# Reading a Nanobody Interface on a TfoX N-Terminal Domain

Target, TfoX N-terminal domain-containing protein from Alphaproteobacteria: MDDAAIQDLFEGIGQVRTRRMFSGCGVFVGDACFALALRGELYLKVDAASEALFRAAGSTPFTYSRQGREVSLAFWRLPDEALDEPDAAARWGRIALDAARRAKAAKHKPARRPAGRVSAGRASRR

Starting nanobody, the first reference, numbered straight along the chain: QVQLVETGGGLVQPGGSLKLSCAASGSSSELNFHGWYRQAPGKQRELVATMLYDAYAKSEDSVKGRFTISRDNAKNTVYLQMNSLKPEDTAVYYCNAYDIDRSYDDYWGQGTQVTVSS

The predicted pose of the binder on its target:
């Protein structure tokens, strides 16, 4: 899928740009990569908040071999309904963009100290 | 933190070969994108070759058939095998890595000079 087709598909979420990766490309809004175009297929960014939606739509993650084992990226196939309906493509694209933005915002920094000792007064957090 | 260190550059005659290494240290196990870039004097940095961890290796058209990216998983090291070197391959070569799934925060090596001179 070329750059013009990608922009047309996601017109409903705004201006996208592409960056070459692996024989395909990453698709961005700003600095958030929300889709990958790989081997003629589109894959959308998925996280814990959106995984059930993609699974219910019959989507599956991109998988690759790593050290002889099958592993997956956090990018799942574009649901088929999005290929024929611009509004559906925009909805799925926004779900993916939100997931990509959550991933950028939720930078995880491992604690170097036992967190329980320092945070004893924070036991009321949900 | 992740650190990338390139080695293997040097001076070589046209038609010669070099193998560049990019060793990763630190918390590098989540990095799944690997690339080699090069920058000649007065030019923009350009992509040379990429791979997804140890799969989907691809070299760009300008070096296709001459340069090959690969990985040694035991050594946590990515390589660029450079054959049939030409004067136009003269550049500083940089390795690049990041985690596609998380933040796209790039890690870059400091570069290694490759000079192909007749």
């Amino acid at each position: 899928m070329d750059d013009a087709a990608i922009q047309d598909l996601f017109e409903g979420i705004g201006q996208v740009r592409t960056r070459r990766m692996f024989s395909g490309c990453g698709v961005f809004v700003g600095d958030a990569c929300f889709a990958l175009a790989l081997r003629g297929e589109l894959y959308l960014k998925v996280d814990a908040a959106s995984e059930a939606l993609f699974r219910a739509a019959g989507s599956t993650p991109f998988t690759y071999s790593r050290q002889g084992r099958e592993v997956s990226l956090a990018f799942w196939r574009l649901p088929d309904e999005a290929l024929d309906e611009p509004d559906a493509a925009a909805r799925w694209g926004r779900i993916a963009l939100d997931a990509a933005r959550r991933a950028k915002a939720a930078k995880h920094k491992p604690a170097r100290r036992p967190a329980g000792r320092v945070s004893a007064g924070r036991a009321s957090r949900r | 933190q992740v650190q990338l260190v390139e080695t293997g550059g040097g001076l070589v005659q046209p038609g010669g070969s070099l193998k560049l290494s990019c060793a990763a240290s630190g918390s590098s196990s989540e990095l799944n994108f690997h690339g080699w870039y090069r920058q000649a004097p007065g030019k923009q940095r350009e992509l040379v070759a990429t791979m997804l961890y140890d799969a989907y290796a691809k070299s760009e058209d300008s070096v296709k058939g001459r340069f090959t990216i690969s990985r040694d998983n035991a050594k946590n090291t990515v390589y660029l095998q450079m054959n049939s070197l030409k004067p136009e391959d003269t550049a500083v070569y940089y390795c690049n890595a990041y985690d596609i799934d998380r933040s796209y925060d790039d890690y870059w090596g400091q570069g290694t000079q490759v000079t192909v001179s007749s």

Nothing here was measured at the bench: the structures and the outcomes alike are computed.

## The second loop, CDR2, over Phe22 and Gln67

The first variant carries two mutations in CDR2, leucine 52 to phenylalanine and tyrosine 56 to arginine. It ranks far worse than the reference, which stays in place. In the reference, the binder's Leu52 nestles among the target's Phe22, Phe62, Tyr64 and Leu73, while Tyr56 lies against Arg39, Phe62 and Tyr64. With both changed, the model finds no trustworthy placement, so there are no new contacts to read. One likely factor is that arginine 56 brings a positive charge close to the target's Arg39, but the pair was not separated.

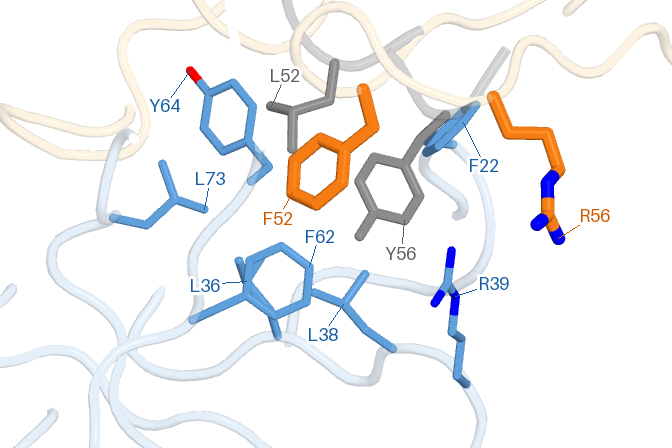
Leucine 52 to phenylalanine and tyrosine 56 to arginine, with the old side chains in gray, the new ones in orange and target residues including Phe22, Arg39, Phe62 and Tyr64 in blue. Throughout, dashed lines are the polar contacts of just the one model drawn; the text goes by what most predictions agree on, which may be fewer bonds.

The next variant changes the neighbouring CDR2 residues, tyrosine 53 to glutamate and aspartate 54 to serine. The predicted effect is strongly negative, and the reference is kept. Tyr53 had rested on the target's Arg66 and Gln67, and the side chain of Asp54 had hydrogen-bonded to the backbone of Gln67. Again the model gives no reliable pose. Serine is shorter than aspartate and may fail to keep that bond. Glutamate's charge should suit Arg66, so charge at position 53 does not explain the drop.

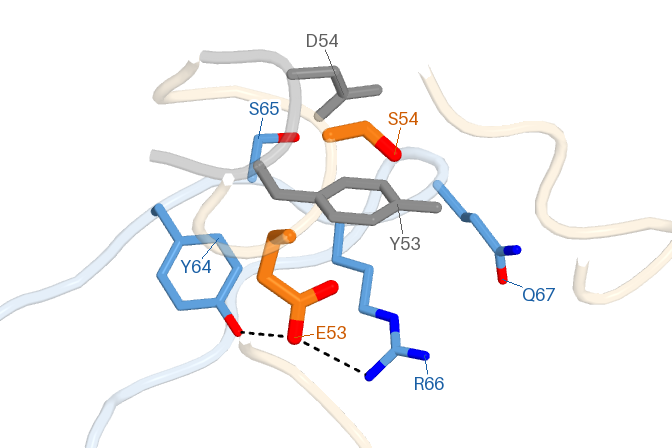
Tyrosine 53 to glutamate and aspartate 54 to serine, shown with the target's Tyr64, Ser65, Arg66 and Gln67.

## The third loop, CDR3, from Met21 to Lys107

Here a single mutation is made in CDR3, isoleucine 100 to arginine. The variant is inferior by the score, and by a large margin, so the reference does not change. Ile100 sits against the target's Met21, Phe22 and Leu36, a greasy patch. No dependable pose emerges with arginine. The probable reason is that a charged side chain is costly to bury among nonpolar ones.

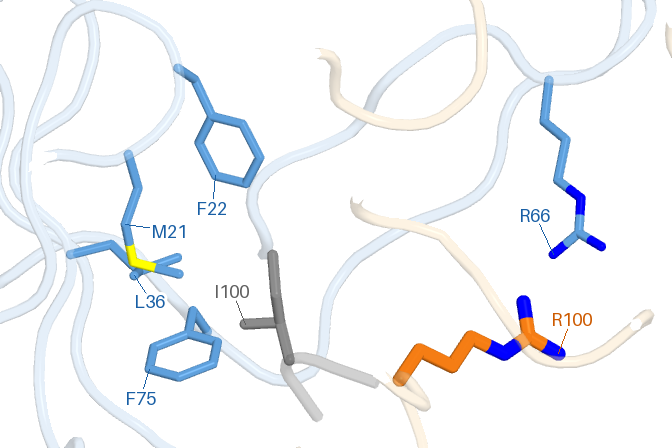
Isoleucine 100 to arginine, laid onto the earlier design's pose, near the target's Met21, Phe22, Leu36, Arg66 and Phe75.

Further along CDR3, the mutation is aspartate 105 to asparagine. This variant is expected to be a weaker binder, and the reference stands. Asp105 forms a salt bridge with the target's Lys107; asparagine only comes near Lys104. The binder's Tyr104 gains packing against Lys104, but Leu52 loses its contact with the target's Leu73. Asparagine is similar in size to aspartate but has no charge, so the lost attraction to lysine is the likely cause.

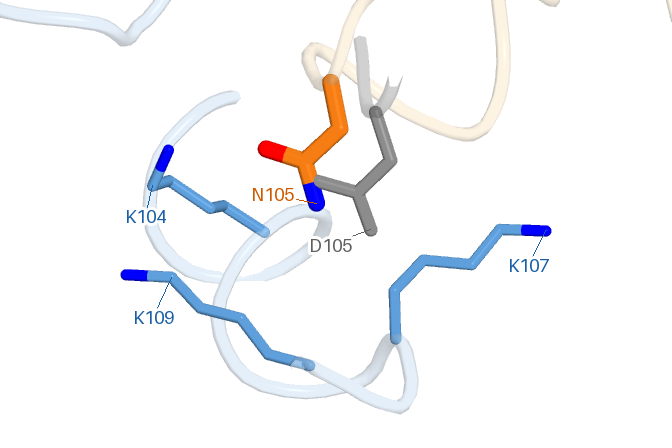
Aspartate 105 to asparagine, with the target's Lys104, Lys107 and Lys109.

## The second and third loops together

Position 53 in CDR2 is changed again, this time alone: tyrosine 53 to serine. The variant ranks worse than the reference and is not carried forward. Tyrosine had covered the target's Arg66 and Gln67; serine touches Tyr64 and hydrogen-bonds to Arg66. The new residue is therefore not idle. Losses appear elsewhere: the backbone of the binder's Ser29 lets go of Arg66, and Ile100 leaves Phe22. These may account for the result, though the contacts at position 53 do not settle it.

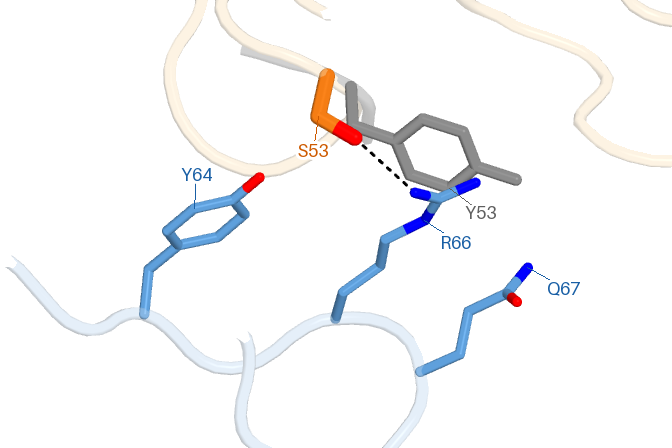
Tyrosine 53 to serine, with the target's Tyr64, Arg66 and Gln67.

One mutation in each loop comes next: lysine 58 to tyrosine in CDR2 and tyrosine 104 to phenylalanine in CDR3. The variant ranks better and becomes the new reference. Lys58 had touched only the target's Ser23; Tyr58 hydrogen-bonds to Arg20 and packs against Phe22 and Ser23. Tyr104 had met Cys33 alone, whereas Phe104 reaches Met21, Phe28, Cys33 and Phe75. The binder's Ser103 also settles against Lys104. An aromatic ring plausibly suits this largely nonpolar surface better at both positions, but the gain belongs to the pair.

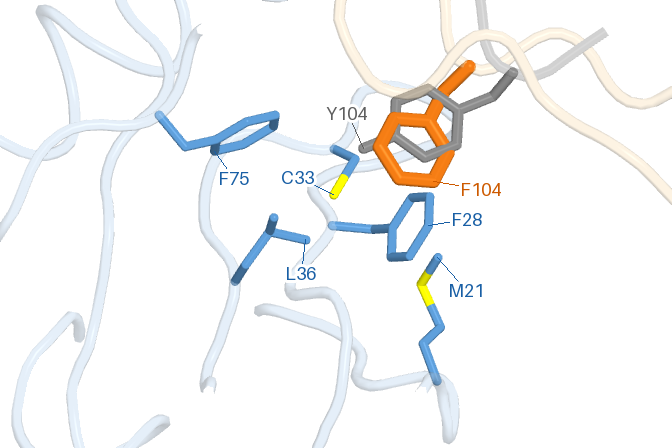
Tyrosine 104 to phenylalanine, with the target's Met21, Phe28, Cys33, Leu36 and Phe75.

Two CDR3 acids are then replaced, aspartate 101 to isoleucine and aspartate 105 to tyrosine. By the score, this variant is far inferior, and the reference is unchanged. Asp101 bonds through its backbone to the target's Lys45 and through its side chain to the backbone of Ala74, while packing on Leu73 and Ala74. Asp105 now pairs with Lys104. The model cannot place the variant with confidence. Neither new side chain carries a negative charge, which probably hurts beside the lysines, but the two effects cannot be told apart.

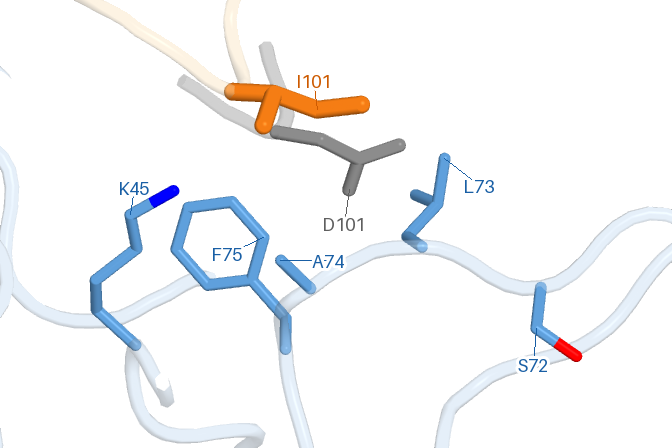
Aspartate 101 to isoleucine, with the target's Lys45, Ser72, Leu73, Ala74 and Phe75.

The following variant combines tyrosine 53 to methionine in CDR2 with serine 103 to alanine in CDR3. Its predicted effect is heavily negative, so the reference holds. Met53 trades Arg66 and Gln67 for the target's Tyr64 and Leu73. Ser103 had bonded to Lys104 through its backbone and packed on Lys104 and Lys107; Ala103 merely approaches Asp31. Leu52 also loses Tyr64 and Leu73, and Asp54 loses the backbone of Gln67. Alanine still has a backbone able to make the old bond, so its side chain alone does not explain the loss.

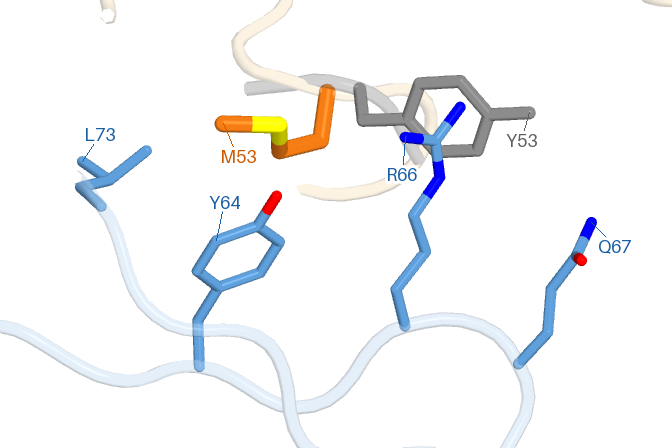
Tyrosine 53 to methionine, with the target's Tyr64, Arg66, Gln67 and Leu73.

## The first loop, CDR1, near Tyr64 and Arg66

In CDR1, leucine 31 is mutated to isoleucine. The variant scores about level with the reference, which is retained. Leu31 makes no lasting contact with the target, and isoleucine only comes close to Arg66. The two side chains are alike in size and greasiness, so a near tie is unsurprising.

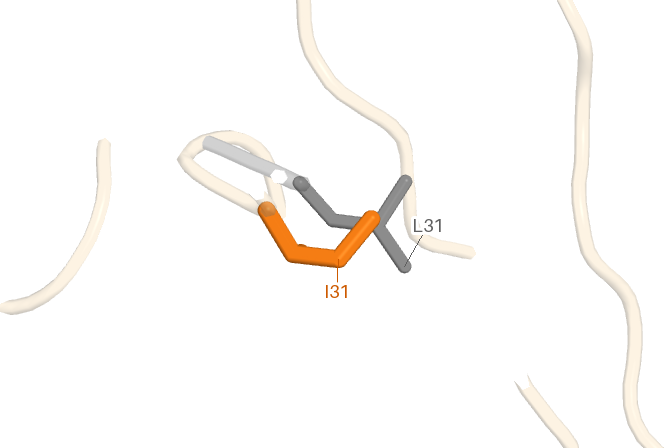
Leucine 31 to isoleucine, a position with no target residue close enough to be drawn.

Next door in CDR1, the mutation is asparagine 32 to phenylalanine. The variant is expected to bind less strongly than the reference, which again stays. Asn32 had only skirted the target's Tyr64 and Leu73, and Phe32 finds no stable partner. Around it, the binder's Tyr53 gains a hydrogen bond to Arg66 but leaves Gln67, Asp54 loses its bond to the backbone of Gln67, and Asp101 no longer packs on Ala74. The larger ring may be disturbing its neighbours.

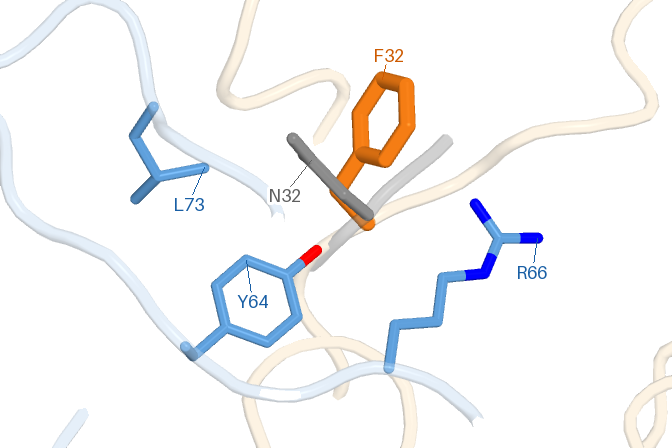
Asparagine 32 to phenylalanine, with the target's Tyr64, Arg66 and Leu73.

## Across the interface, from Arg19 to Leu73

At the start of CDR3, asparagine 96 becomes tyrosine. The variant ranks far worse, and the reference remains. Asn96 had barely approached the target's Arg19, while Tyr96 makes a hydrogen bond to it, and Ile100 gains Phe75. Against that, Ser103 leaves Lys104, and Phe104 loses Met21 and Phe28. Tyrosine's extra bulk may push the loop out of place, though these contacts do not fully account for so large a drop.

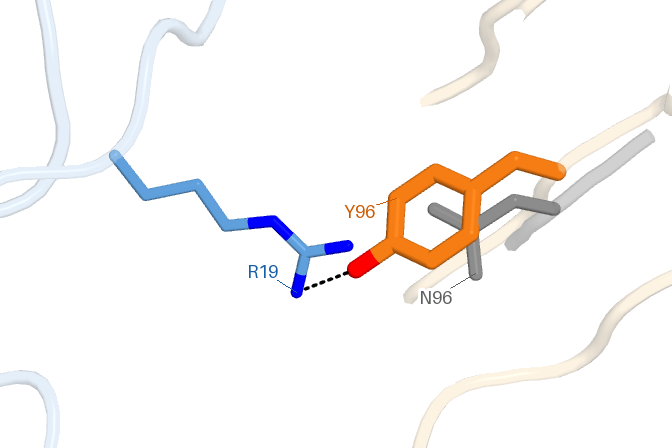
Asparagine 96 to tyrosine, with the target's Arg19.

The next variant pairs aspartate 54 to glutamate in CDR2 with aspartate 101 to glycine in CDR3. It is inferior by the score and is set aside. Glu54 keeps the side-chain bond to the backbone of the target's Gln67 and adds packing on Arg66. Gly101 keeps only the backbone bond to Lys45, losing Leu73 and both contacts with Ala74. Leu52 also leaves Leu73, and Tyr53 leaves Gln67. Glycine has no side chain to replace what aspartate did, a probable part of the cost, although the pair was not split.

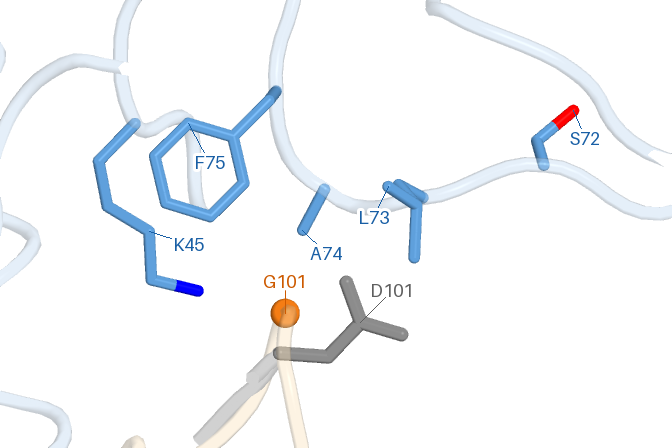
Aspartate 101 to glycine, with the target's Lys45, Ser72, Leu73, Ala74 and Phe75.

Another pair follows: tyrosine 53 to glycine in CDR2 and isoleucine 100 to leucine in CDR3. The predicted effect is positive, and this variant is the new reference. Gly53 only grazes the target's Tyr64, Ser65 and Arg66, but its neighbour Asp54 gains a backbone-to-backbone bond with Ser65, packing on Arg66 and a side-chain bond to the backbone of Gly68. Leu100 keeps Leu36 and Leu73, exchanges Phe22 for Phe75, and adds a backbone bond to Lys45. Ser103 loses Lys104, and Phe104 loses Met21 and Phe28. Leucine keeps position 100 nonpolar, which fits its surroundings; how the benefit divides between the mutations is unknown.

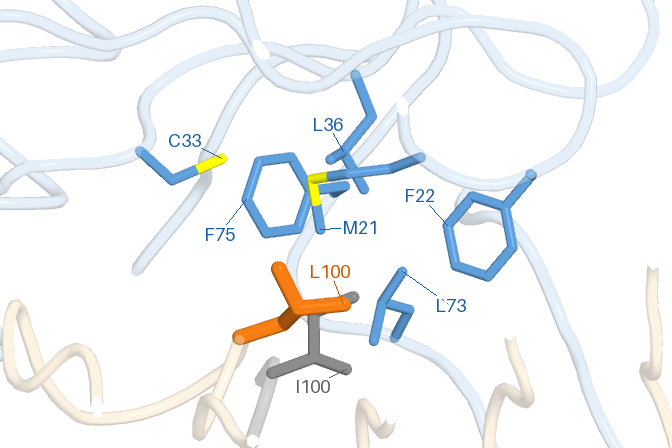
Isoleucine 100 to leucine, with the target's Met21, Phe22, Cys33, Leu36, Leu73 and Phe75.

## The third loop beside Arg19 and Lys45

In CDR3, tyrosine 98 is mutated to isoleucine. This variant is expected to be a stronger binder and replaces the reference. Tyr98 had packed on the target's Phe28 and Cys33 and hydrogen-bonded to the backbone of Asp31. Ile98 only comes near Arg19 and Met21, so its own contacts do not explain the improvement. Nearby, the backbones of Arg102 and Ser103 gain bonds to Lys45 and Lys104, and Ser103 packs on Lys104, while Phe104 gives up the target's Ala100. A smaller side chain may let the loop settle more closely.

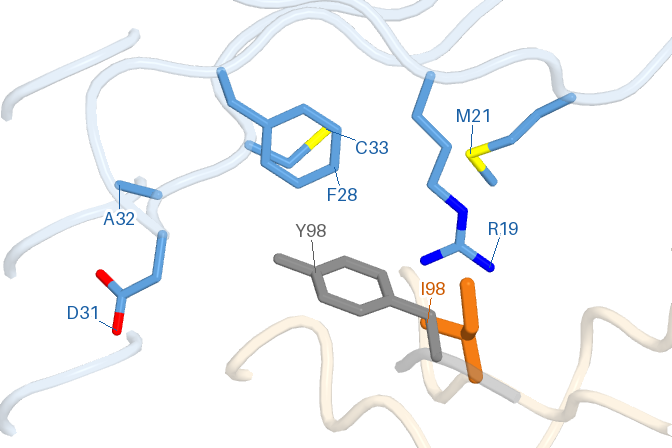
Tyrosine 98 to isoleucine, with the target's Arg19, Met21, Phe28, Asp31, Ala32 and Cys33.

Arginine 102, also in CDR3, is then changed to glycine. The variant ranks better and is carried forward as the reference. The backbone bond from position 102 to the target's Lys45 survives, since it never depended on the side chain. Leu100 regains Phe22, while the binder's Tyr37 loses a bond to the backbone of Arg20. Removing a positive charge close to Lys45 is a reasonable explanation.

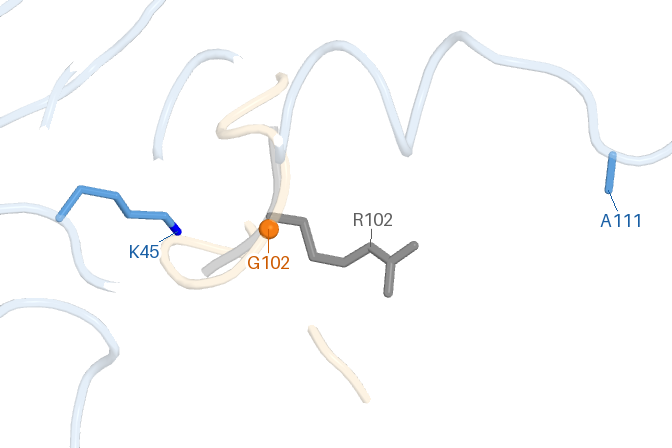
Arginine 102 to glycine, with the target's Lys45 and Ala111.

That last variant is the overall best, and it ranks far better than the starting nanobody. It differs by six mutations: tyrosine 53 to glycine, lysine 58 to tyrosine, tyrosine 98 to isoleucine, isoleucine 100 to leucine, arginine 102 to glycine and tyrosine 104 to phenylalanine.

Best design: QVQLVETGGGLVQPGGSLKLSCAASGSSSELNFHGWYRQAPGKQRELVATMLGDAYAYSEDSVKGRFTISRDNAKNTVYLQMNSLKPEDTAVYYCNAIDLDGSFDDYWGQGTQVTVSS

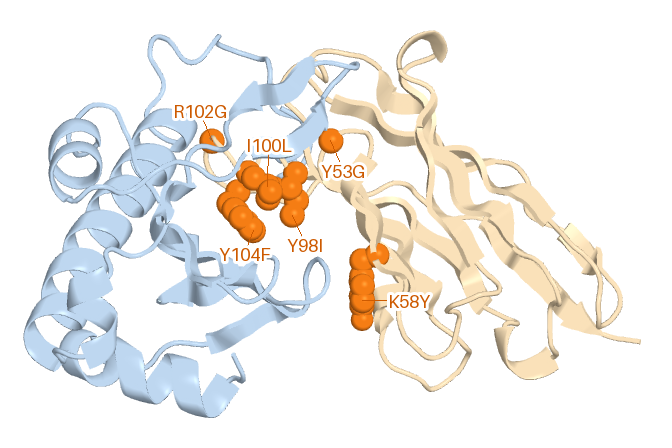
The whole final complex, with the target in pale blue, the binder in pale orange and the side chains that differ from the start as orange spheres.

## What this target wants from a binder

The predictions favor a nonpolar centre ringed by acids. At position 100, leucine or isoleucine suits the target's Phe22, Leu36 and Leu73, and arginine is to be avoided. Phenylalanine at 104 and tyrosine at 58 look favorable, though they were tested only together. Leu52 and Tyr56 cover Phe22 and Phe62 in the best design; changing both at once was costly, so keeping them is the cautious choice.

Around this centre the target is rich in lysine and arginine. An acid at 105 is favored, since even asparagine ranks worse there. Asp101 also looks worth keeping, although it was changed only alongside other residues. In the best design, Asp106 and Glu60 pair with the target's Arg19 and Arg20, but neither was tested.

Small residues can help where the backbone does the work. Glycine at 102 is favored over arginine, and isoleucine at 98 over tyrosine. Glycine at 53 appears only in a favorable pair, while serine there, tested alone, ranks worse, so smallness by itself is not the rule. Asp54 gains contacts beside that glycine and seems best left as it is. Finally, the predictions advise against adding bulk at 32 or 96, even where it brings a new hydrogen bond.